An antibody Fv modelled against a DUF465 protein

The starting design was an antibody Fv set against the helices and a connecting loop of a DUF465 domain-containing protein from a Myxococcales bacterium.

Target: MAKNDDHRDLRSRIEQLKSDHQALKAQLIELRDRPYLSVEEQIEIRTLQKMKLMKKDSLAMLLSLGQGHA

Starting design: VH: QVQLQESGPGLVAPSQSLSITCTVSGFSLEVSVINWVRQPPGKGLEWLGMILVLDITVYNSALKSRLSISKDNSKSQVFLKMNSLHTDDTARYYCARRGFISLAYWGQGTTLTVSS VL: DIVLTQSPASLSASVGETVTITCRASGNIYNRLAWYQQKQGKSPQLLVYYASNLADGVPSRFSGSGSGTQYSLKINSLQPDDFGSYYCQHSVNYPRTFGGGTKLEIK

Modelled complex:
């Protein structure tokens, strides 16, 4: 495995996942802070929650690999 | 440095199909919401539809039968396709990224003329 | 569909005046209203979101207000750079319709 390029690639992936997770979180906060939600927005909330969880799980996996855990 | 840029055919004959590409940079398309809006010459703005995360789409019901929105996250591109063009479809077409609930970032737009 | 009715459709005003543009919704939109400015030949730019929050970089002479079905955009101390068209848009449901626009001309 691991050339210096691979470590830079891993860190870039981690940073992108962090950024993505935060962007999804911000969108969820905006939608949930509403007195009225359409059916389409209810679907959007569920979709955002699913994607946010996927990003969190991916991030946890990559952080474990970067620290030498499996 | 969020950027969006539309590109399209410019001039198209009636009854043909339109394909416009929105190329984005400075943000992750995968987790963003992109809207399409058009503006006929000298007239107001018309919301066409949007694409959400996991490729969920919502369309303006008046145009839904003719519209298709899709994206390619690996190319950072969003596509607007419209069938059965009329001269009334002549407009400047914009893609815009949703910030909170509002369209905070807009492309420059691309003009489509539908004419014989 | 929610219909947004803007008034006036056009107006002329002098530099230094205060103007108010209104947006009336056909049903309650729960402050889910945005205002956009469009200068001639340019893309729309967000001014106000959620009825009253100024977007980043927007001068404080702009302000949004309203609730329910009645909303306003106020421009204090009008500047030459404020010339253009203004649009409201709701985000309470779909389609996310725009108002018909208000053209502001500077005398």
């Amino acid at each position: 495995m691991a050339k210096n390029d691979d470590h830079r690639d891993l860190r870039s992936r981690i940073e992108q996942l962090k950024s993505d997770h935060q962007a999804l979180k911000a969108q969820l906060i905006e939608l949930r802070d509403r007195p009225y939600l359409s059916v389409e927005e209810q679907i959007e909330i569920r979709t955002l929650q699913k994607m946010k969880l996927m990003k969190k799980d991916s991030l946890a996996m990559l952080l474990s690999l970067g620290q030498g855990h499996a | 440095q969020v950027q969006l840029q539309e590109s399209g055919p410019g001039l198209v004959a009636p009854s043909q199909s339109l394909s416009i590409t929105c190329t984005v940079s400075g943000f992750s398309l995968e987790v963003s919401v992109i809207n399409w809006v058009r503006q006929p010459p000298g007239k107001g703005l018309e919301w066409l539809g949007m694409i959400l995360v996991l490729d969920i789409t919502v369309y303006n019901s008046a145009l839904k039968s003719r519209l298709s929105i899709s994206k390619d996250n690996s190319k950072s591109q969003v596509f607007l396709k419209m069938n059965s063009l009329h001269t009334d479809d002549t407009a400047r077409y914009y893609c815009a990224r949703r910030g909170f609930i509002s369209l905070a970032y807009w492309g420059q737009g691309t003009t489509l003329t539908v004419s014989s | 569909d929610i219909v947004l009715t803007q008034s006036p459709a056009s107006l002329s005003a002098s530099v230094g005046e205060t103007v108010t543009i209104t947006c009336r919704a056909s049903g309650n939109i729960y402050n889910r209203l945005a205002w956009y400015q469009q200068k001639q030949g340019k893309s729309p730019q967000l001014l106000v979101y959620y009825a009253s929050n100024l977007a980043d970089g927007v001068p404080s002479r702009f302000s949004g207000s309203g609730s329910g079905t009645q909303y306003s955009l106020k421009i204090n101390s009008l500047q030459p750079d404020d010339f253009g068209s203004y649009y409201c848009q709701h985000s309470v449901n779909y389609p996310r319709t725009f108002g018909g626009g208000t053209k502001l001309e500077i005398k």

All structures were computed, and every binding outcome is a prediction from a modelled interface rather than a measurement. Numbering runs sequentially along each chain. Binder residues are marked VH or VL, and unmarked residues are the target's.

VH lay across the helices, with CDR-H1 near Asp20, Leu24 and Lys55, CDR-H2 along Glu40 to Met51, and CDR-H3 at Gln27, Glu30 and Glu44. VL covered the loop from Arg34 to Tyr36, while VL Arg32 and VL Arg96 formed salt bridges with Glu41. Each design was compared with the incumbent, the best so far.

(1) When threonine was put in place of VH Ile56 and glutamate in place of VL Tyr94, predicted affinity held. Packing on Thr47 and Glu40 was lost, as was the hydrogen bond from VH Ser28 to Asp20. The glutamate paired with Arg34 but lay near the like-charged Glu41, so gains and losses may have cancelled.

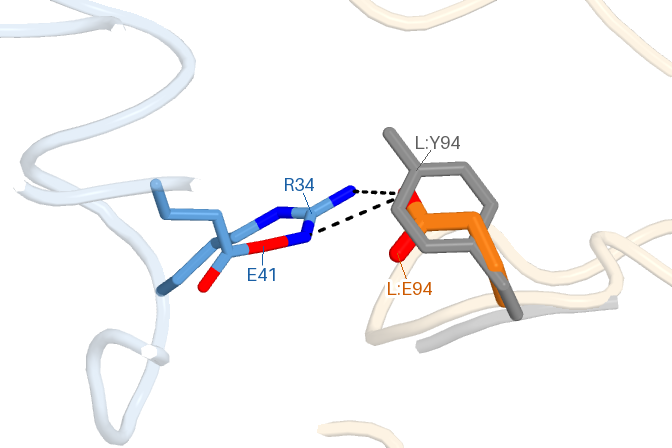
Glutamate in place of VL Tyr94 near Arg34 and Glu41, with the old binder overlaid on the new pose (old side chain gray, new orange, target residues blue). In every panel, a dashed line is a polar contact in that particular model; some don't hold up in repeat predictions, and the text doesn't count them.

(2) The binder carrying proline in place of VH Val31 and glycine in place of VH Arg98 was predicted to underperform the incumbent. The valine had packed on Asp20 and Leu24, its backbone hydrogen-bonding to Gln27, and the arginine had bonded to Gln27 and Glu44. No reliable pose emerged, and either replacement could have been responsible.

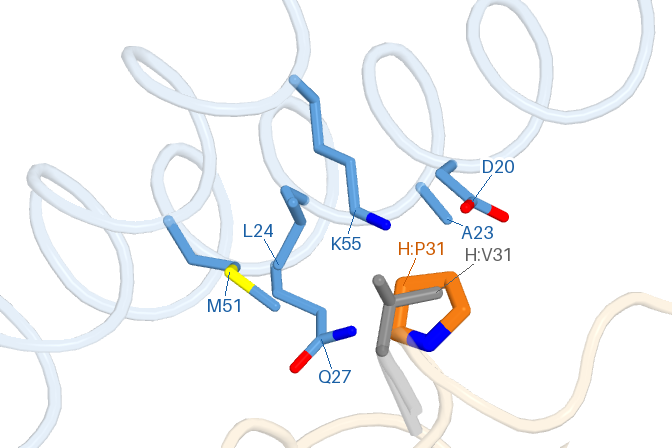
Proline in place of VH Val31, with Asp20, Leu24 and Gln27.

(3) With glycine in place of VL Ser91, predicted binding stayed level. The serine had only grazed Glu41, and the glycine grazed Glu41 and Arg34, suggesting that the hydroxyl contributed little.

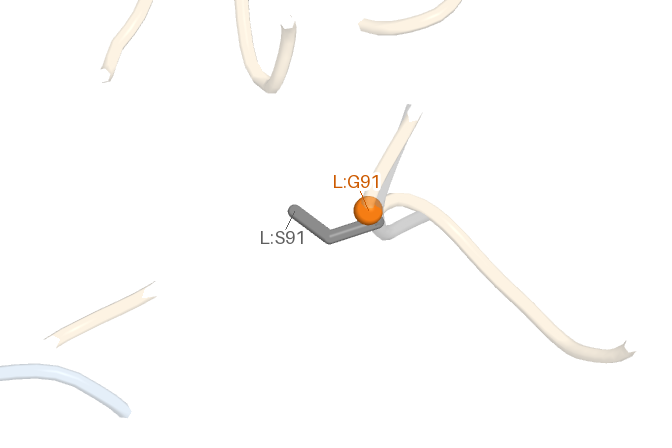
Glycine in place of VL Ser91, with no target residue near enough to draw.

(4) With arginine in place of VH Glu30 and valine in place of VH Leu52, interaction was predicted to be disfavoured. The glutamate had paired with Lys55, despite lying near Asp20, and the leucine had rested on Glu44. Repulsion from Lys55 or the valine's shorter reach might explain this, but the pose was too uncertain to tell.

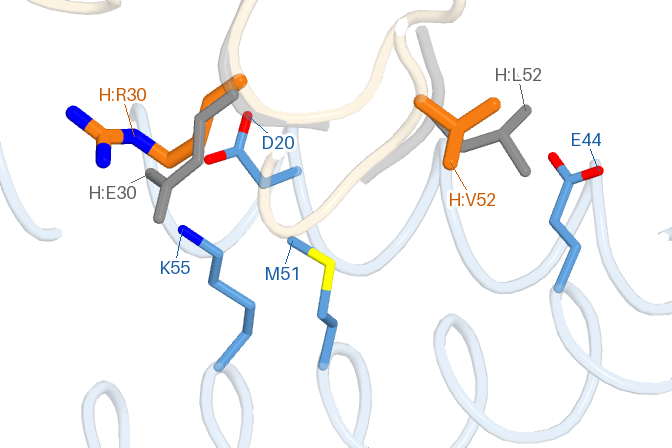
Arginine in place of VH Glu30 and valine in place of VH Leu52, with Asp20, Glu44 and Lys55.

(5) When leucine was put in place of VH Ser28 and proline in place of VH Val53, predicted affinity fell. Leucine could not supply the serine's hydrogen bond to Asp20, and proline may have distorted the loop where the valine had packed on Thr47 and Leu48. The binder could not be placed with confidence.

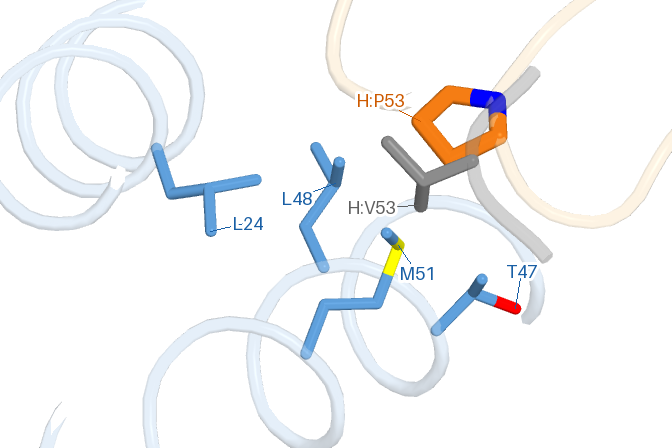
Proline in place of VH Val53, with Leu24, Thr47, Leu48 and Met51.

(6) The binder carrying alanine in place of VH Val33 and proline in place of VL Tyr30 matched the incumbent in predicted binding. The valine had brushed Gln27 and Glu44, and the tyrosine had covered Pro35 and Tyr36. Neither successor kept a steady contact, though a new salt bridge from VL Arg96 to Glu44 may have compensated.

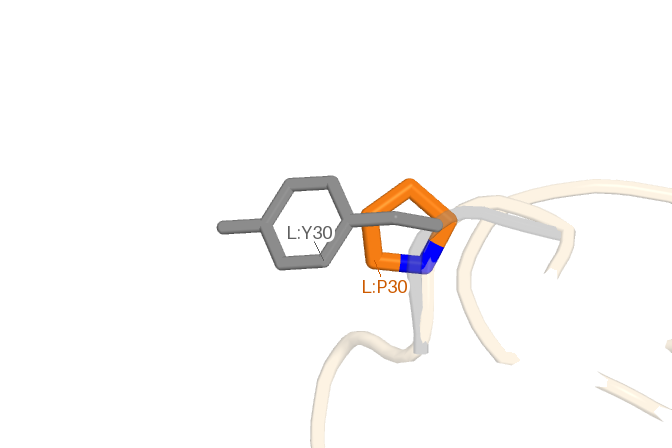
Proline in place of VL Tyr30, with the old binder overlaid on the new pose and no target residue near enough to draw.

(7) With leucine in place of VH Ile101, computed binding stayed level. The isoleucine had skimmed Glu30 and Arg34, whereas leucine packed on Glu30. VH Arg98 and VL Arg32 gained bonds to Glu30, and the VL Val92 backbone to Arg34, while VL Tyr30 left Tyr36. These added bonds brought no evident advantage.

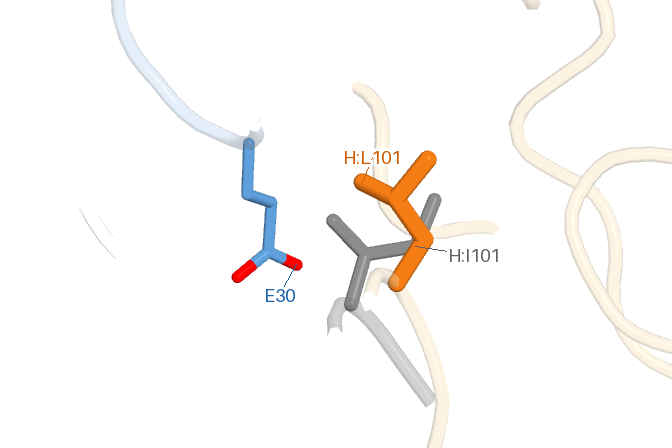
Leucine in place of VH Ile101 beside Glu30, with the old binder overlaid on the new pose.

(8) With arginine in place of VH Val31 and histidine in place of VH Phe100, the modelled interaction was disfavoured. The valine had fitted against Asp20 and Leu24, and the phenylalanine against Glu30. Arginine may have been too bulky, or histidine too polar, but no dependable pose was found.

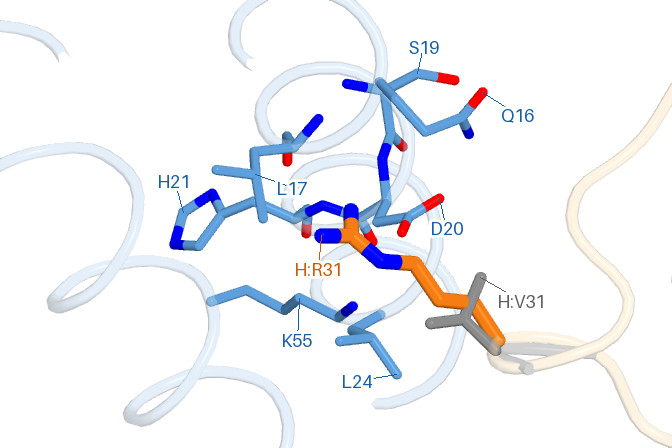
Arginine in place of VH Val31, overlaid on the earlier pose, with Asp20, His21, Leu24 and Lys55.

(9) When alanine was put in place of VL Asn93, predicted affinity held. Only a marginal contact with Ser38 disappeared, consistent with a position at the rim of the interface.

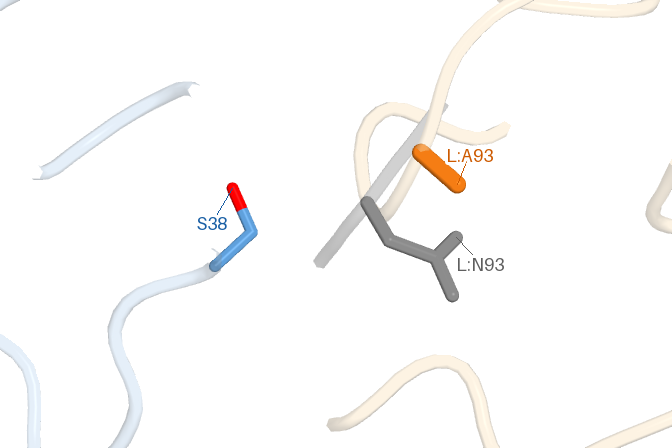
Alanine in place of VL Asn93, with Ser38.

(10) The binder carrying isoleucine in place of VH Arg98 was predicted to bind less well than the incumbent. Isoleucine could offer neither the hydrogen bond to Gln27 nor the salt bridge to Glu44, and the pose became uncertain. This lone replacement isolated the arginine's importance, probably as a long, positive partner for an acidic surface.

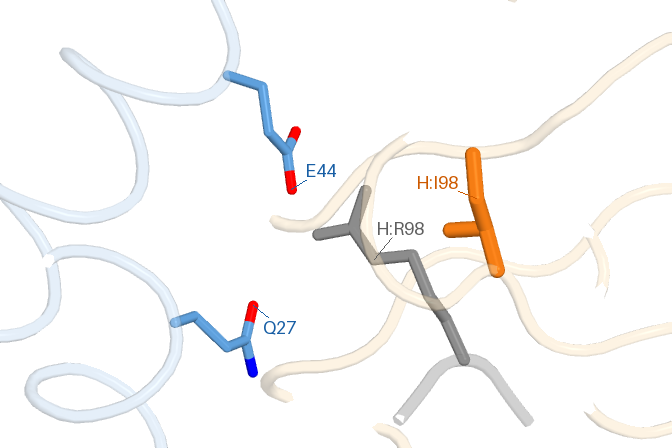
Isoleucine in place of VH Arg98, with Gln27 and Glu44.

(11) With leucine in place of VH Arg98 and serine in place of VL Tyr50, predicted binding fell. Both the charge facing Glu44 and the ring lying on Arg34 were removed, and no reliable pose remained. Given design 10, losing the arginine may have sufficed.

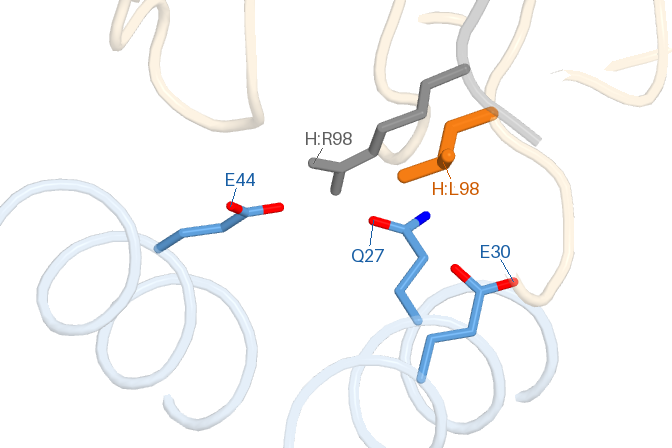
Leucine in place of VH Arg98, with Gln27, Glu30 and Glu44.

(12) With glutamine in place of VH Gly99, interaction was predicted to be strongly favoured, and this design became the incumbent. The glycine had made no steady contact, and glutamine only brushed Glu30. However, VH Phe100 exchanged its packing on Glu30 for a backbone hydrogen bond to it, and VH Ile101 gained packing on Leu31. Replacing a flexible glycine may have settled CDR-H3 into a better-fitting shape.

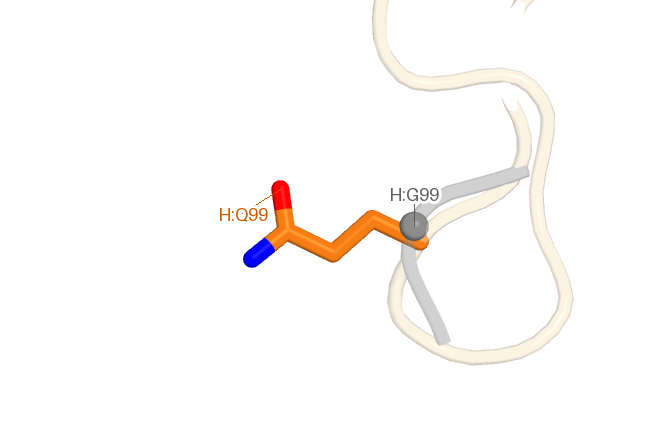
Glutamine in place of VH Gly99, with no target residue near enough to draw.

(13) When tyrosine was put in place of VH Ser32 and glycine in place of VH Leu54, predicted affinity rose, and both were carried forward. Tyrosine packed on Ala23, where serine had made no lasting contact. Glycine gave up the leucine's packing on Thr47, Lys50 and Met51, merely grazing Thr47, and VH Val53 also left Thr47. The ring may have covered the surface left exposed by the small alanine, or glycine may have relaxed CDR-H2; their effects were not separated.

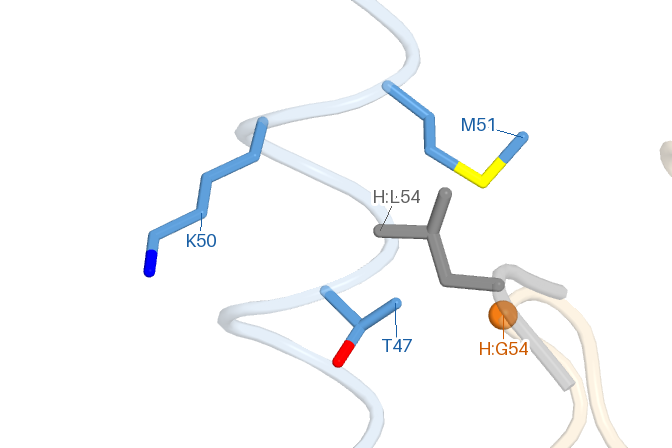
Glycine in place of VH Leu54, with Thr47, Lys50 and Met51.

(14) The binder carrying aspartate in place of VH Val33 and tryptophan in place of VH Gln99 was predicted to underperform the incumbent. Aspartate brought a like charge to Glu44, which valine had only brushed, and tryptophan made no steady contact. VH Arg98 switched from Glu44 to Glu30, nearing the positive Arg34, and the VH Phe100 backbone bond disappeared. Repulsion and a disturbed CDR-H3 were both plausible causes.

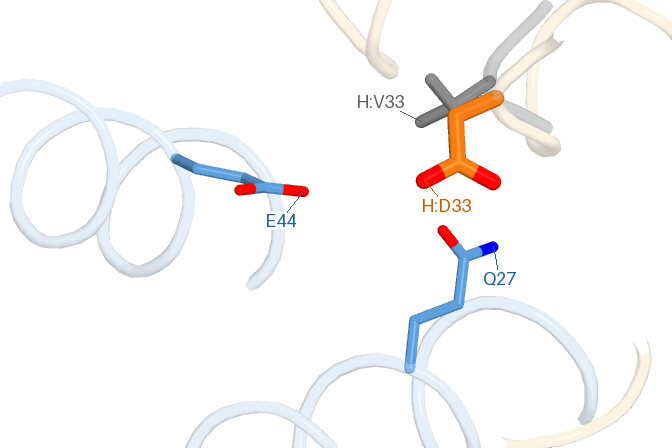
Aspartate in place of VH Val33, with Gln27 and Glu44.

(15) With tyrosine in place of both VH Arg98 and VH Phe100, predicted binding fell sharply. The arginine had paired with Glu44, and the phenylalanine's backbone had bonded to Glu30. The pose was unreliable, but since tyrosine could in principle keep that backbone bond, the missing charge was the likelier cause.

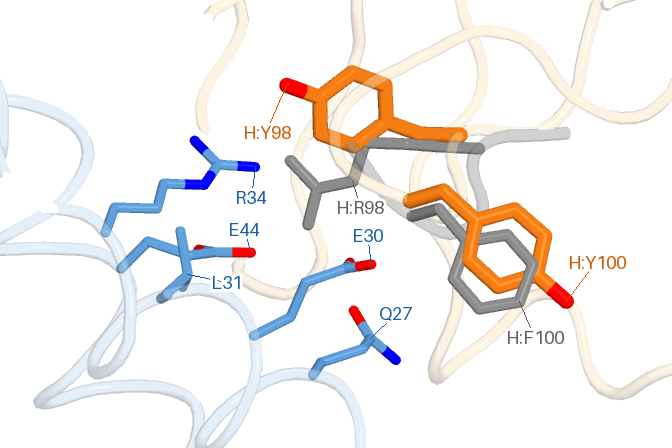
Tyrosines in place of VH Arg98 and VH Phe100, with Gln27, Glu30, Arg34 and Glu44.

(16) With asparagine in place of VH Val31 and threonine in place of VH Arg98, interaction was predicted to be strongly disfavoured. A polar amide replaced the valine that had packed on Asp20 and Leu24, and threonine could not form the salt bridge to Glu44. No trustworthy pose emerged, and the valine's share of the loss remained unknown.

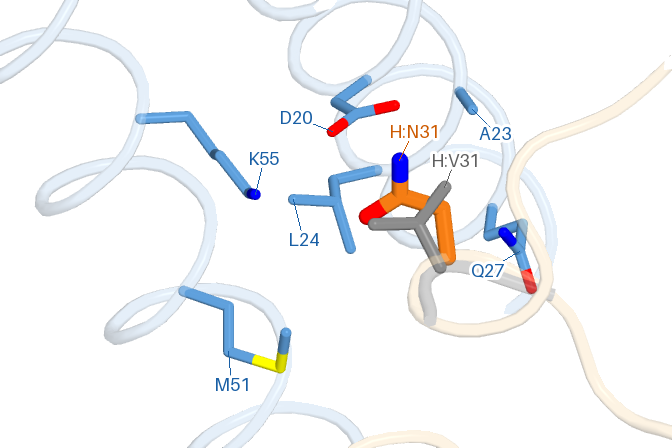
Asparagine in place of VH Val31, overlaid on the earlier pose, with Asp20, Leu24 and Gln27.

(17) When glutamine was put in place of VH Leu52 and isoleucine in place of VH Val58, predicted affinity rose, giving a new incumbent. Glutamine kept the leucine's packing on Glu44 and added a hydrogen bond, as suits an amide facing a carboxylate. The longer isoleucine reached Glu40, which the valine no longer steadily touched. Either or both may have helped.

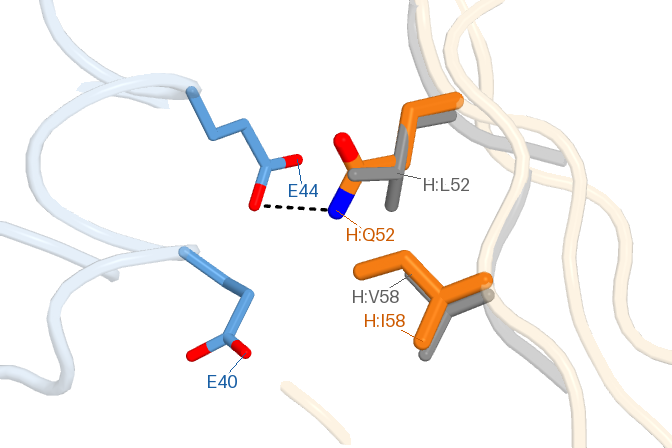
Glutamine in place of VH Leu52 and isoleucine in place of VH Val58, with Glu40 and Glu44.

(18) The binder carrying aspartate in place of VH Val53 fell far short of the incumbent in predicted binding. Valine had nestled among Leu24, Leu48 and Met51, whereas aspartate kept only Met51. VH Gln52 lost its hydrogen bond to Glu44, and VL Arg32 its bonds to Tyr36 and Glu41, though some new contacts formed. A charge in this hydrophobic patch was probably costly enough to shift the interface.

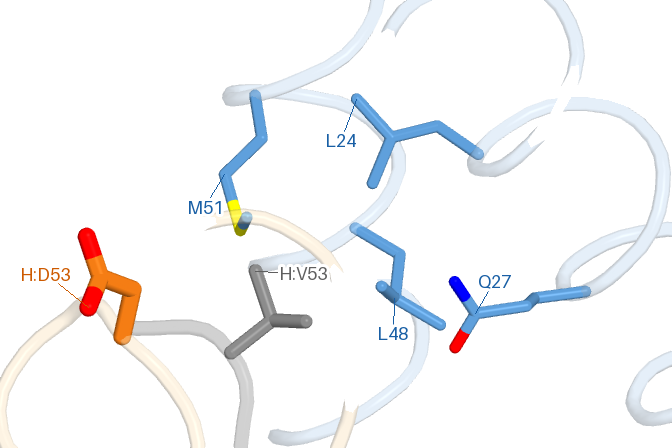
Aspartate in place of VH Val53, with Leu24, Leu48 and Met51.

Design 17 was the best overall, with a confidently modelled interface and far better predicted binding than the start. It carried the new VH Tyr32, VH Gln52, VH Gly54, VH Ile58 and VH Gln99, with VL unchanged.

Final design: VH: QVQLQESGPGLVAPSQSLSITCTVSGFSLEVYVINWVRQPPGKGLEWLGMIQVGDITIYNSALKSRLSISKDNSKSQVFLKMNSLHTDDTARYYCARRQFISLAYWGQGTTLTVSS VL: DIVLTQSPASLSASVGETVTITCRASGNIYNRLAWYQQKQGKSPQLLVYYASNLADGVPSRFSGSGSGTQYSLKINSLQPDDFGSYYCQHSVNYPRTFGGGTKLEIK

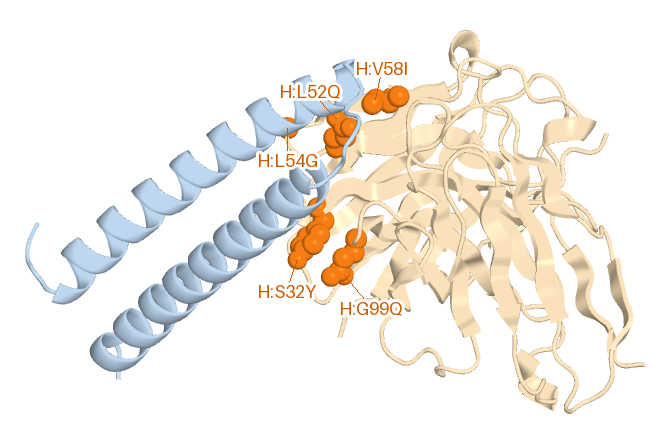
The final complex, with the target pale blue, the binder pale orange and the changed side chains as orange spheres.

The predictions favoured arginine at VH 98 facing Glu44, a compact hydrophobic residue at VH 53 against Leu24, Leu48 and Met51, and glutamine at VH 99, apparently to shape CDR-H3 against Glu30 and Leu31. Single replacements supported each of these. Paired replacements supported, less directly, tyrosine at VH 32 with glycine at VH 54, an amide at VH 52 with isoleucine at VH 58, and retention of valine at VH 31 and glutamate at VH 30. VL Arg32 and VL Arg96 paired with Glu41 in the final model but were never varied, while VL 91 and VL 93 tolerated smaller residues. The predictions argued against removing the positive charge at VH 98, placing an acid in the hydrophobic patch and, more tentatively, adding one beside Glu44.